Client: The target is colipase-like protein 2 from placental mammals: MATTFALLVGVLLHCWGAHSLHTKNDRDRCFHHSECRSDCCLMDLDVGGAFCAPKGRITMACLPQTKGATNIICPCRIGLTCTSKDQMCPRRCHMI

The starting design is a 94-residue minibinder: GLTREELLRLVRRYEASGRRLERRGRSPEFEEQARRIFADPESAAEFIREAVRFYEEGEISATKLMRALEYFRLASGYDLDEELIEAVARIVQQ

This is the structural model for those sequences.
Amino acid sequence: MATTFALLVGVLLHCWGAHSLHTKNDRDRCFHHSECRSDCCLMDLDVGGAFCAPKGRITMACLPQTKGATNIICPCRIGLTCTSKDQMCPRRCHMI
Amino acid sequence: GLTREELLRLVRRYEASGRRLERRGRSPEFEEQARRIFADPESAAEFIREAVRFYEEGEISATKLMRALEYFRLASGYDLDEELIEAVARIVQQ
Repeated sequence: MATTFALLVGVLLHCWGAHSLHTKNDRDRCFHHSECRSDCCLMDLDVGGAFCAPKGRITMACLPQTKGATNIICPCRIGLTCTSKDQMCPRRCHMI
Repeated sequence: GLTREELLRLVRRYEASGRRLERRGRSPEFEEQARRIFADPESAAEFIREAVRFYEEGEISATKLMRALEYFRLASGYDLDEELIEAVARIVQQ
């Protein structure tokens, strides 16, 4: 009885983290992309910390999604590509 | 790519311009956020590797790179610029 209950409680607590994925709004503090509705946890290198931010719209600066927890610059939203016109220009979001 | 020697020169130029890498503790909130963001060592290494690559590609400034290194220092607990630079150099070479 007690052992079975402890195992069930442990499983439920583990699953609660997954159920909170992608729920935070823009400007909410985050520690990982997966917390944000936008899937972009943008690091504020000037003041510290990170916050959920929207993915790039057409012409906005962008970089690829990081493999880690936070971005330096958000990637482009669906339907756009993050490219530069030449090697010396920063990447921007363009129509596919 | 960016070598250990090149990274050391960037840090020294940054300090010479009056912009130091932050070494002292900050507010408990700031330090807690750095630790939570970099709690996974592989994620921290990947963040630094990508920050260096973006700097090399001209996507971010030297100042932004130095601030990324400061965040990494806070998470890693390095106390000396040489230890931090050596750790970053190892990450970049991988």

Where does it sit?

Consultant: All structures here are predicted, and effects on binding are computed from them rather than measured. The binder's I37, F38, F47 and Y71 gather around target M43, in a hydrophobic patch that includes L45 and I72. Helix 2 also reaches target R29 and F31, while helix 3 and the following loop meet target L63, T66, K67 and R91.

Client: How does the binder fare with R36K and E50K together?

Consultant: This mutant scores far below the starting design. Originally, R36 in helix 2 rests against target F31, and E50 in helix 3 against target T66. The mutant cannot be placed reliably, so neither lysine can be singled out.

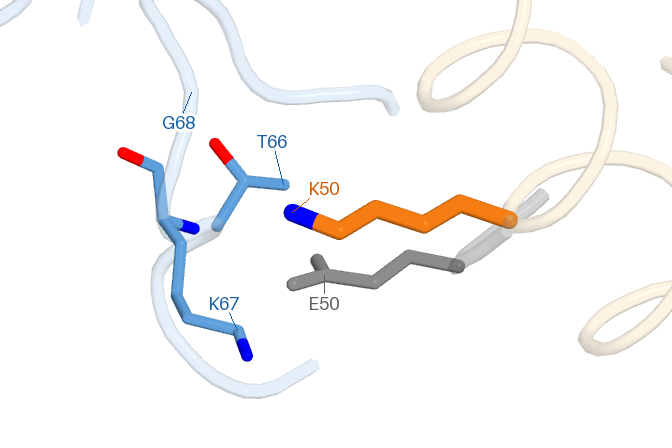
E50K near target T66, K67 and G68, with the old side chain gray, the new one orange and target residues blue. The close-ups each come from a single predicted structure, whose polar contacts are dashed; the text follows the consensus of the predictions, so the two can differ.

Client: What about F54V with E59K?

Consultant: It ranks worse, with no dependable pose. F54 in helix 3 had covered target L63 and P64, while loop residue E59 formed a salt bridge with target R91. A smaller hydrophobic side chain or a reversed charge could each be responsible.

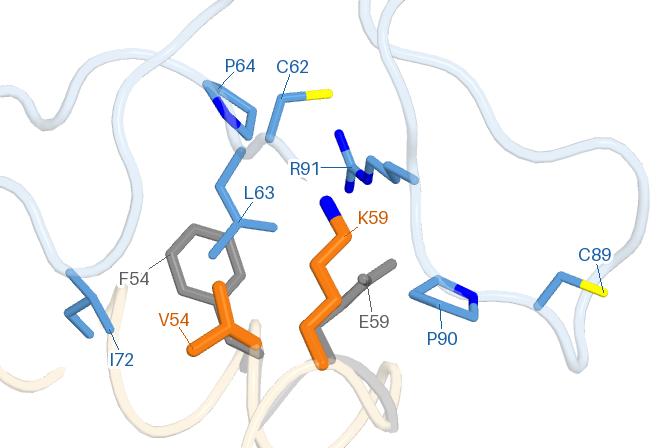
F54V and E59K laid onto the earlier pose, near target L63, P64 and R91.

Client: And A51F, in helix 3?

Consultant: It is far inferior by the score. The alanine only grazes target I72, and the mutant has no trustworthy placement. There is probably too little room for a ring.

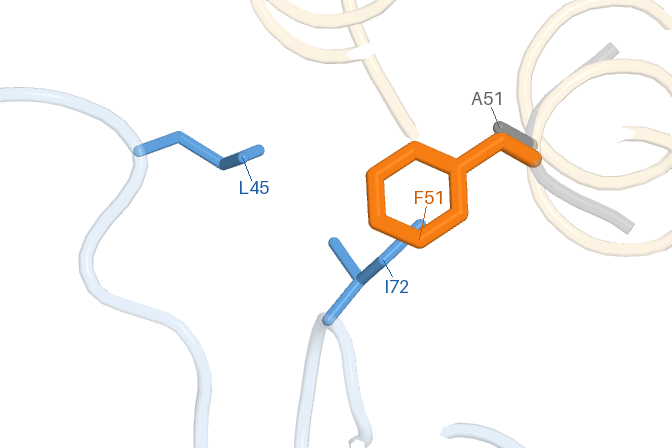
A51F laid onto the earlier pose, beside target L45 and I72.

Client: What does E59G do in the loop?

Consultant: The modelled interface improves, making this the running best. Glycine gives up the glutamate's contacts with target L63 and R91 and just brushes target P90. However, binder E50 leaves target T66 and takes over the salt bridge to R91, while binder E46 gains packing on target T66 and a hydrogen bond to the K67 backbone. A small, flexible residue may let helix 3 settle more favorably.

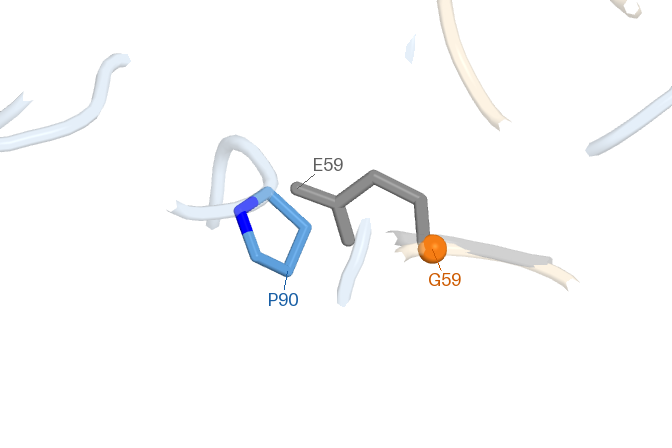
E59G near target P90, with the old binder laid onto the new pose.

Client: And G59R at the same position?

Consultant: That ranks far worse than the running best. Glycine's light touch on target P90 gives way to an uncertain pose. A long, positive side chain may be unwelcome near target R91, which would also fit the earlier mutant containing E59K.

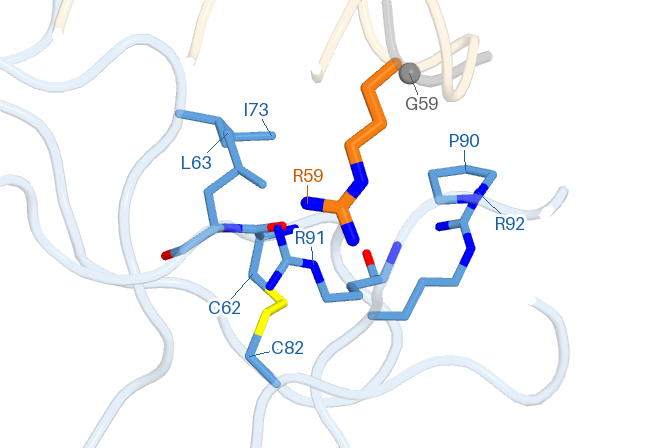
G59R laid onto the earlier pose, near target L63, P90, R91 and R92.

Client: How about R53Y in helix 3?

Consultant: The modelled interaction gets weaker. R53 lies near the like-charged target R91, but tyrosine finds no lasting contact, and binder E50 loses its salt bridge to R91. Removing an apparent repulsion may disturb a useful pairing nearby.

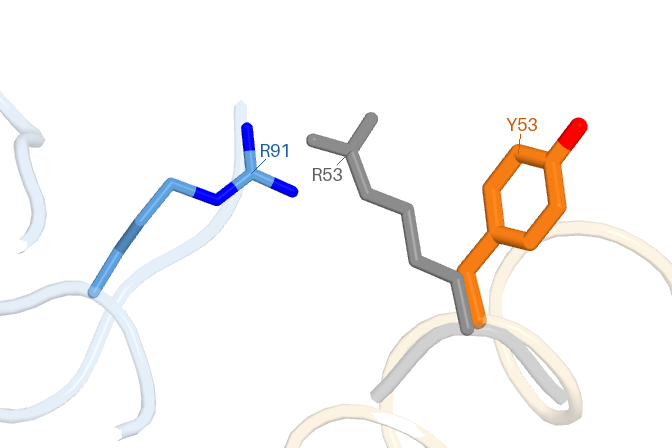
R53Y beside target R91.

Client: What happens with F54M?

Consultant: It scores below the running best. Methionine meets target L63 and I73 just as phenylalanine does, and binder E50 adds contact with L63. The contacts don't explain the drop, though a rigid ring may fit this surface better.

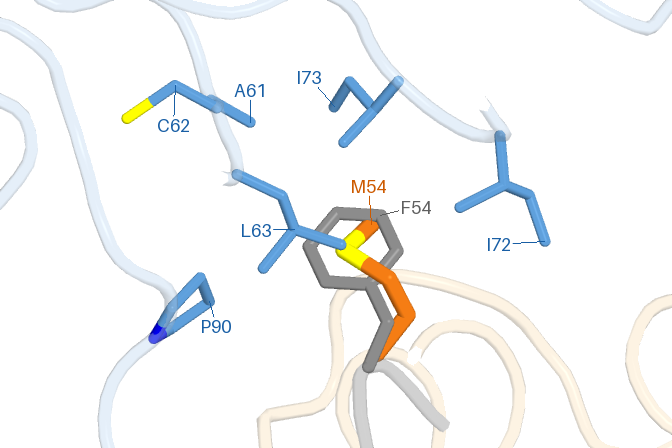
F54M among target L63, I72 and I73.

Client: And R36Y combined with A68K?

Consultant: The modelled interface deteriorates sharply. R36 had lain against target F31, and A68 in helix 4 against target L45, but no convincing pose remains. Burying lysine in the hydrophobic patch could be costly, although its effect can't be separated from the tyrosine's.

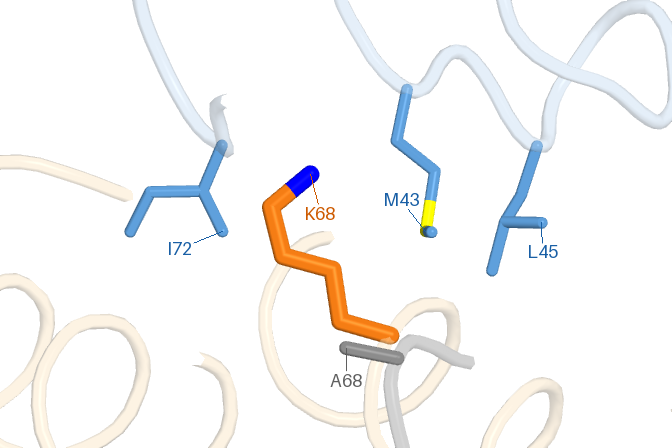
A68K near target M43, L45 and I72.

Client: What does Q33R do in helix 2?

Consultant: This mutant is inferior by the score. Glutamine fits against target R29, F31 and G49. Arginine hydrogen-bonds to the target's G48 backbone but brings positive charge close to R29, a likely penalty. Binder E50 also loses its salt bridge to target R91, and binder R67 its hydrogen bond to the target's D46 backbone.

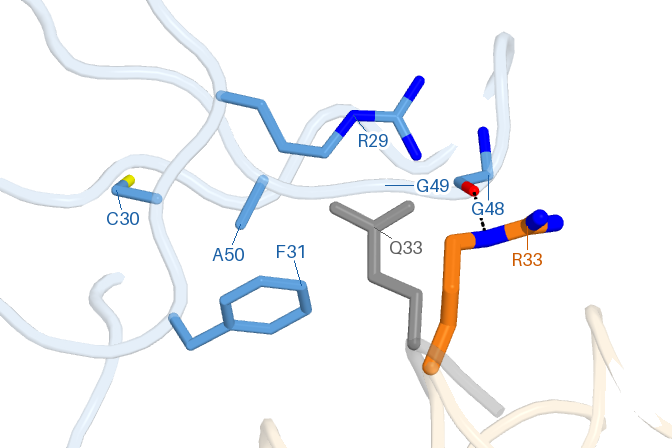
Q33R with target R29, F31, G48 and G49.

Client: And E46R in helix 3?

Consultant: It scores far below the running best. The glutamate lies along target T66 and K67 and hydrogen-bonds to the K67 backbone, whereas the mutant's placement is unreliable. Arginine cannot accept such a bond and may be repelled by that lysine.

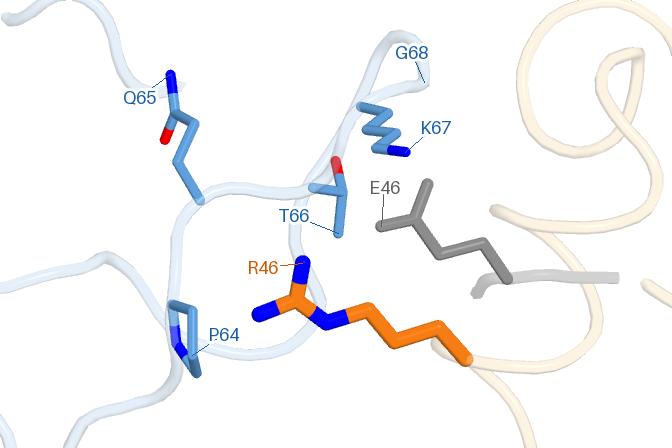
E46R beside target T66, K67 and G68.

Client: What about G58Y in the loop?

Consultant: The modelled interaction weakens. Glycine hardly reaches target P90, while tyrosine presses against target L63, P64 and R91. But the pose shifts, and despite added packing elsewhere, binder E46 loses its target T66 contact and K67 hydrogen bond, and binder E50 its salt bridge. The new packing apparently fails to repay those losses.

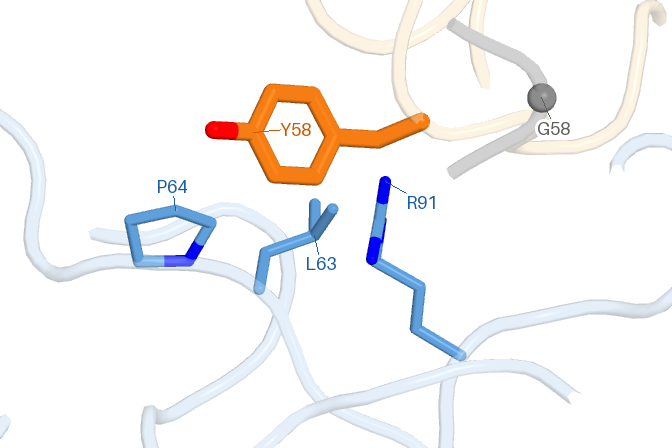
G58Y near target L63, P64 and R91, with the old binder laid onto the new pose.

Client: And E57P, at the end of helix 3?

Consultant: It ranks worse. A salt bridge with target R91 is exchanged for glancing contact with target Q87 and M88. Binder F54 moves from target I73 to R91, and binder E46 loses its hydrogen bond to target K67. Proline, lacking a backbone NH, may also distort the helix end.

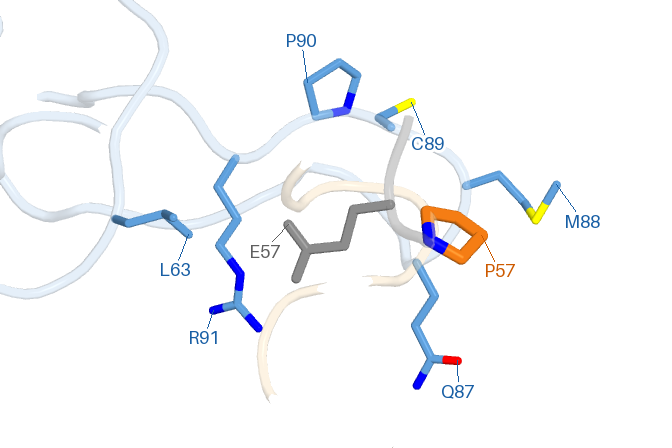
E57P near target Q87, M88 and R91.

Client: How do F30A and F54Y fare together?

Consultant: The pair is superior by the score and joins E59G in the running best. In helix 2, A30 still touches target G48. Y54 keeps target L63 and I73 and adds I72. New hydrogen bonds link binder Q33 to target R29 and binder S43 to the target's A69 backbone, and binder F47 reaches target L45. Meanwhile, binder E46 loosens its hold and I37 leaves target M43. Keeping a ring at 54 while extending its reach plausibly helps, but neither mutation can take the credit alone.

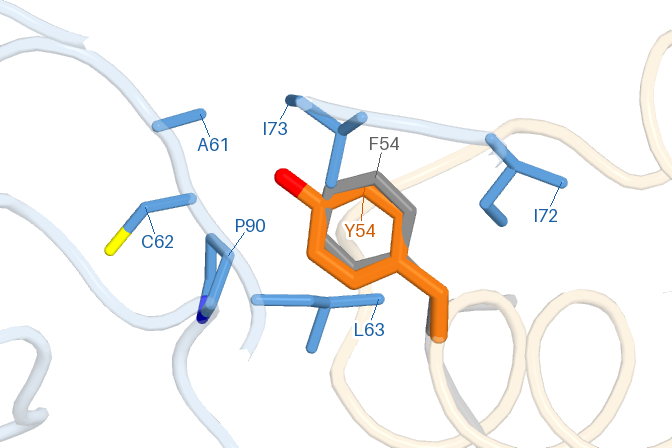
F54Y among target L63, I72 and I73.

Client: What does E46R do on this background?

Consultant: Again the modelled interface deteriorates greatly. Here glutamate only skims target T66, K67 and G68, and arginine skims the latter two. Binder I37 regains target M43, but the binder's S43 hydrogen bond goes, as does packing by F47 on target L45 and by E50 on target L63. Charge near target K67 seems to matter even without close packing.

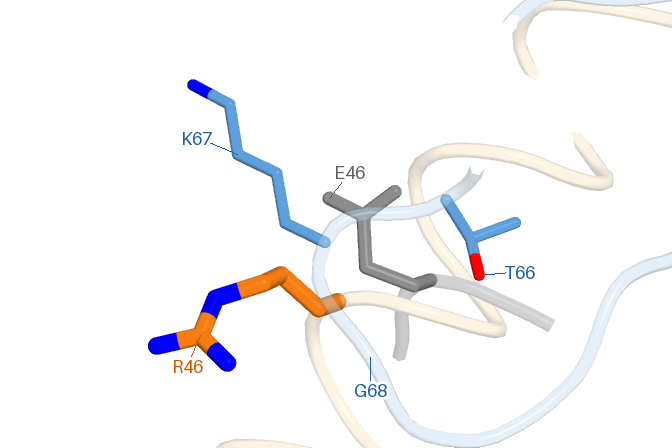
E46R near target T66, K67 and G68.

Client: And R36K by itself?

Consultant: It ranks far worse, conservative as the mutation looks. Both side chains lie against target F31. Binder E46 gains hydrogen bonds to the target backbone, but S43 loses its own, and binder E50 leaves target L63 and N71. Arginine's flat guanidinium group may suit the F31 ring especially well, consistent with both double mutants that replaced it.

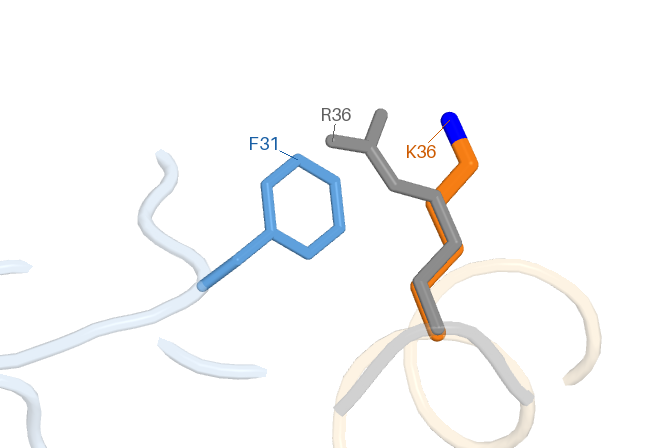
R36K against target F31.

Client: What about A34I in helix 2?

Consultant: The modelled interaction gets stronger, and the mutation is kept in the running best. Alanine has no persistent target contact, whereas isoleucine reaches target M43 and G49. Binder I37, F47 and I60 gain packing on target M43, N71 and I72 respectively, although binder E50 loses contacts with target L63, N71 and I72. The larger side chain probably fills a gap beside the hydrophobic patch.

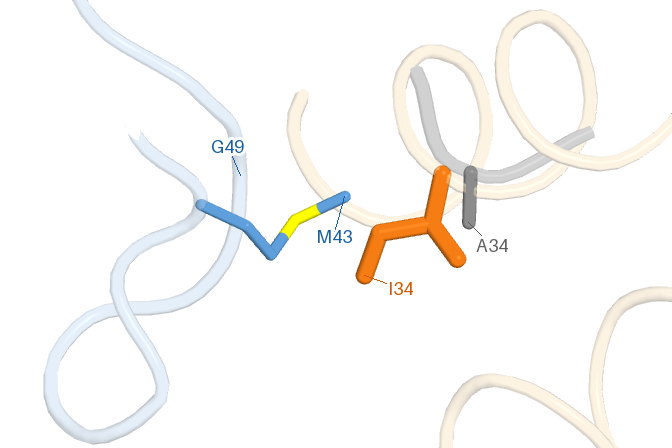
A34I beside target M43 and G49.

Client: And S43R in helix 3?

Consultant: That mutant scores far below the running best. Serine nestles against target G68 and A69 and hydrogen-bonds to the A69 backbone, while arginine retains only G68. Binder E46 and Y71 gain hydrogen bonds to the target backbone, but binder I37, F47 and Y54 each lose some packing. This close approach seems to need a small polar residue.

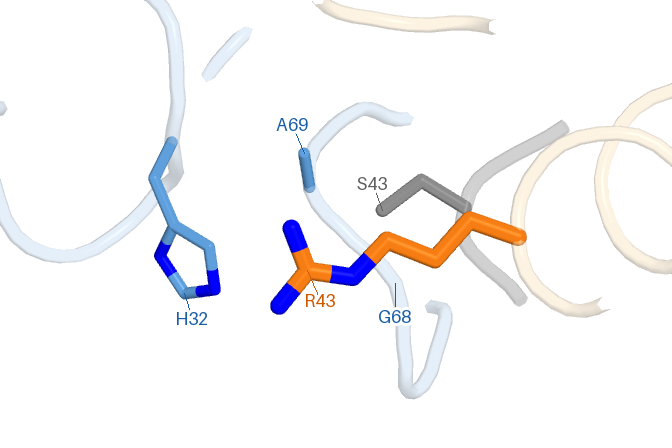
S43R near target H32, G68 and A69.

Client: Which design comes out best overall?

Consultant: The one carrying F30A, A34I, F54Y and E59G, which ranks far better than the start and has a confidently predicted interface: GLTREELLRLVRRYEASGRRLERRGRSPEAEEQIRRIFADPESAAEFIREAVRYYEEGGISATKLMRALEYFRLASGYDLDEELIEAVARIVQQ

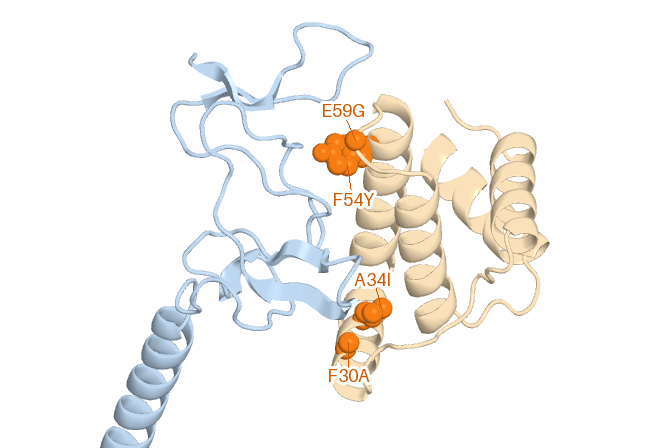
The final complex, with the target pale blue, the binder pale orange and side chains that differ from the start as orange spheres.

Client: So what does this target want from a binder?

Consultant: The predictions favor a hydrophobic center, with binder I34, I37, F38, F47, A68 and Y71 covering target M43 and L45, and an aromatic ring at binder position 54 against target L63, I72 and I73. Around that center, they favor arginine at 36 on target F31, neutral glutamine at 33 by target R29, and a small hydrogen-bonding serine at 43 by target A69. Glutamates suit binder positions 46 and 57, facing target K67 and R91.

They disfavor new positive charge at binder positions 33, 43, 46 and 59, though the existing R53 is preferred to tyrosine. They also favor keeping alanine at 51 and glycine at 58 and 59, and avoiding proline at 57.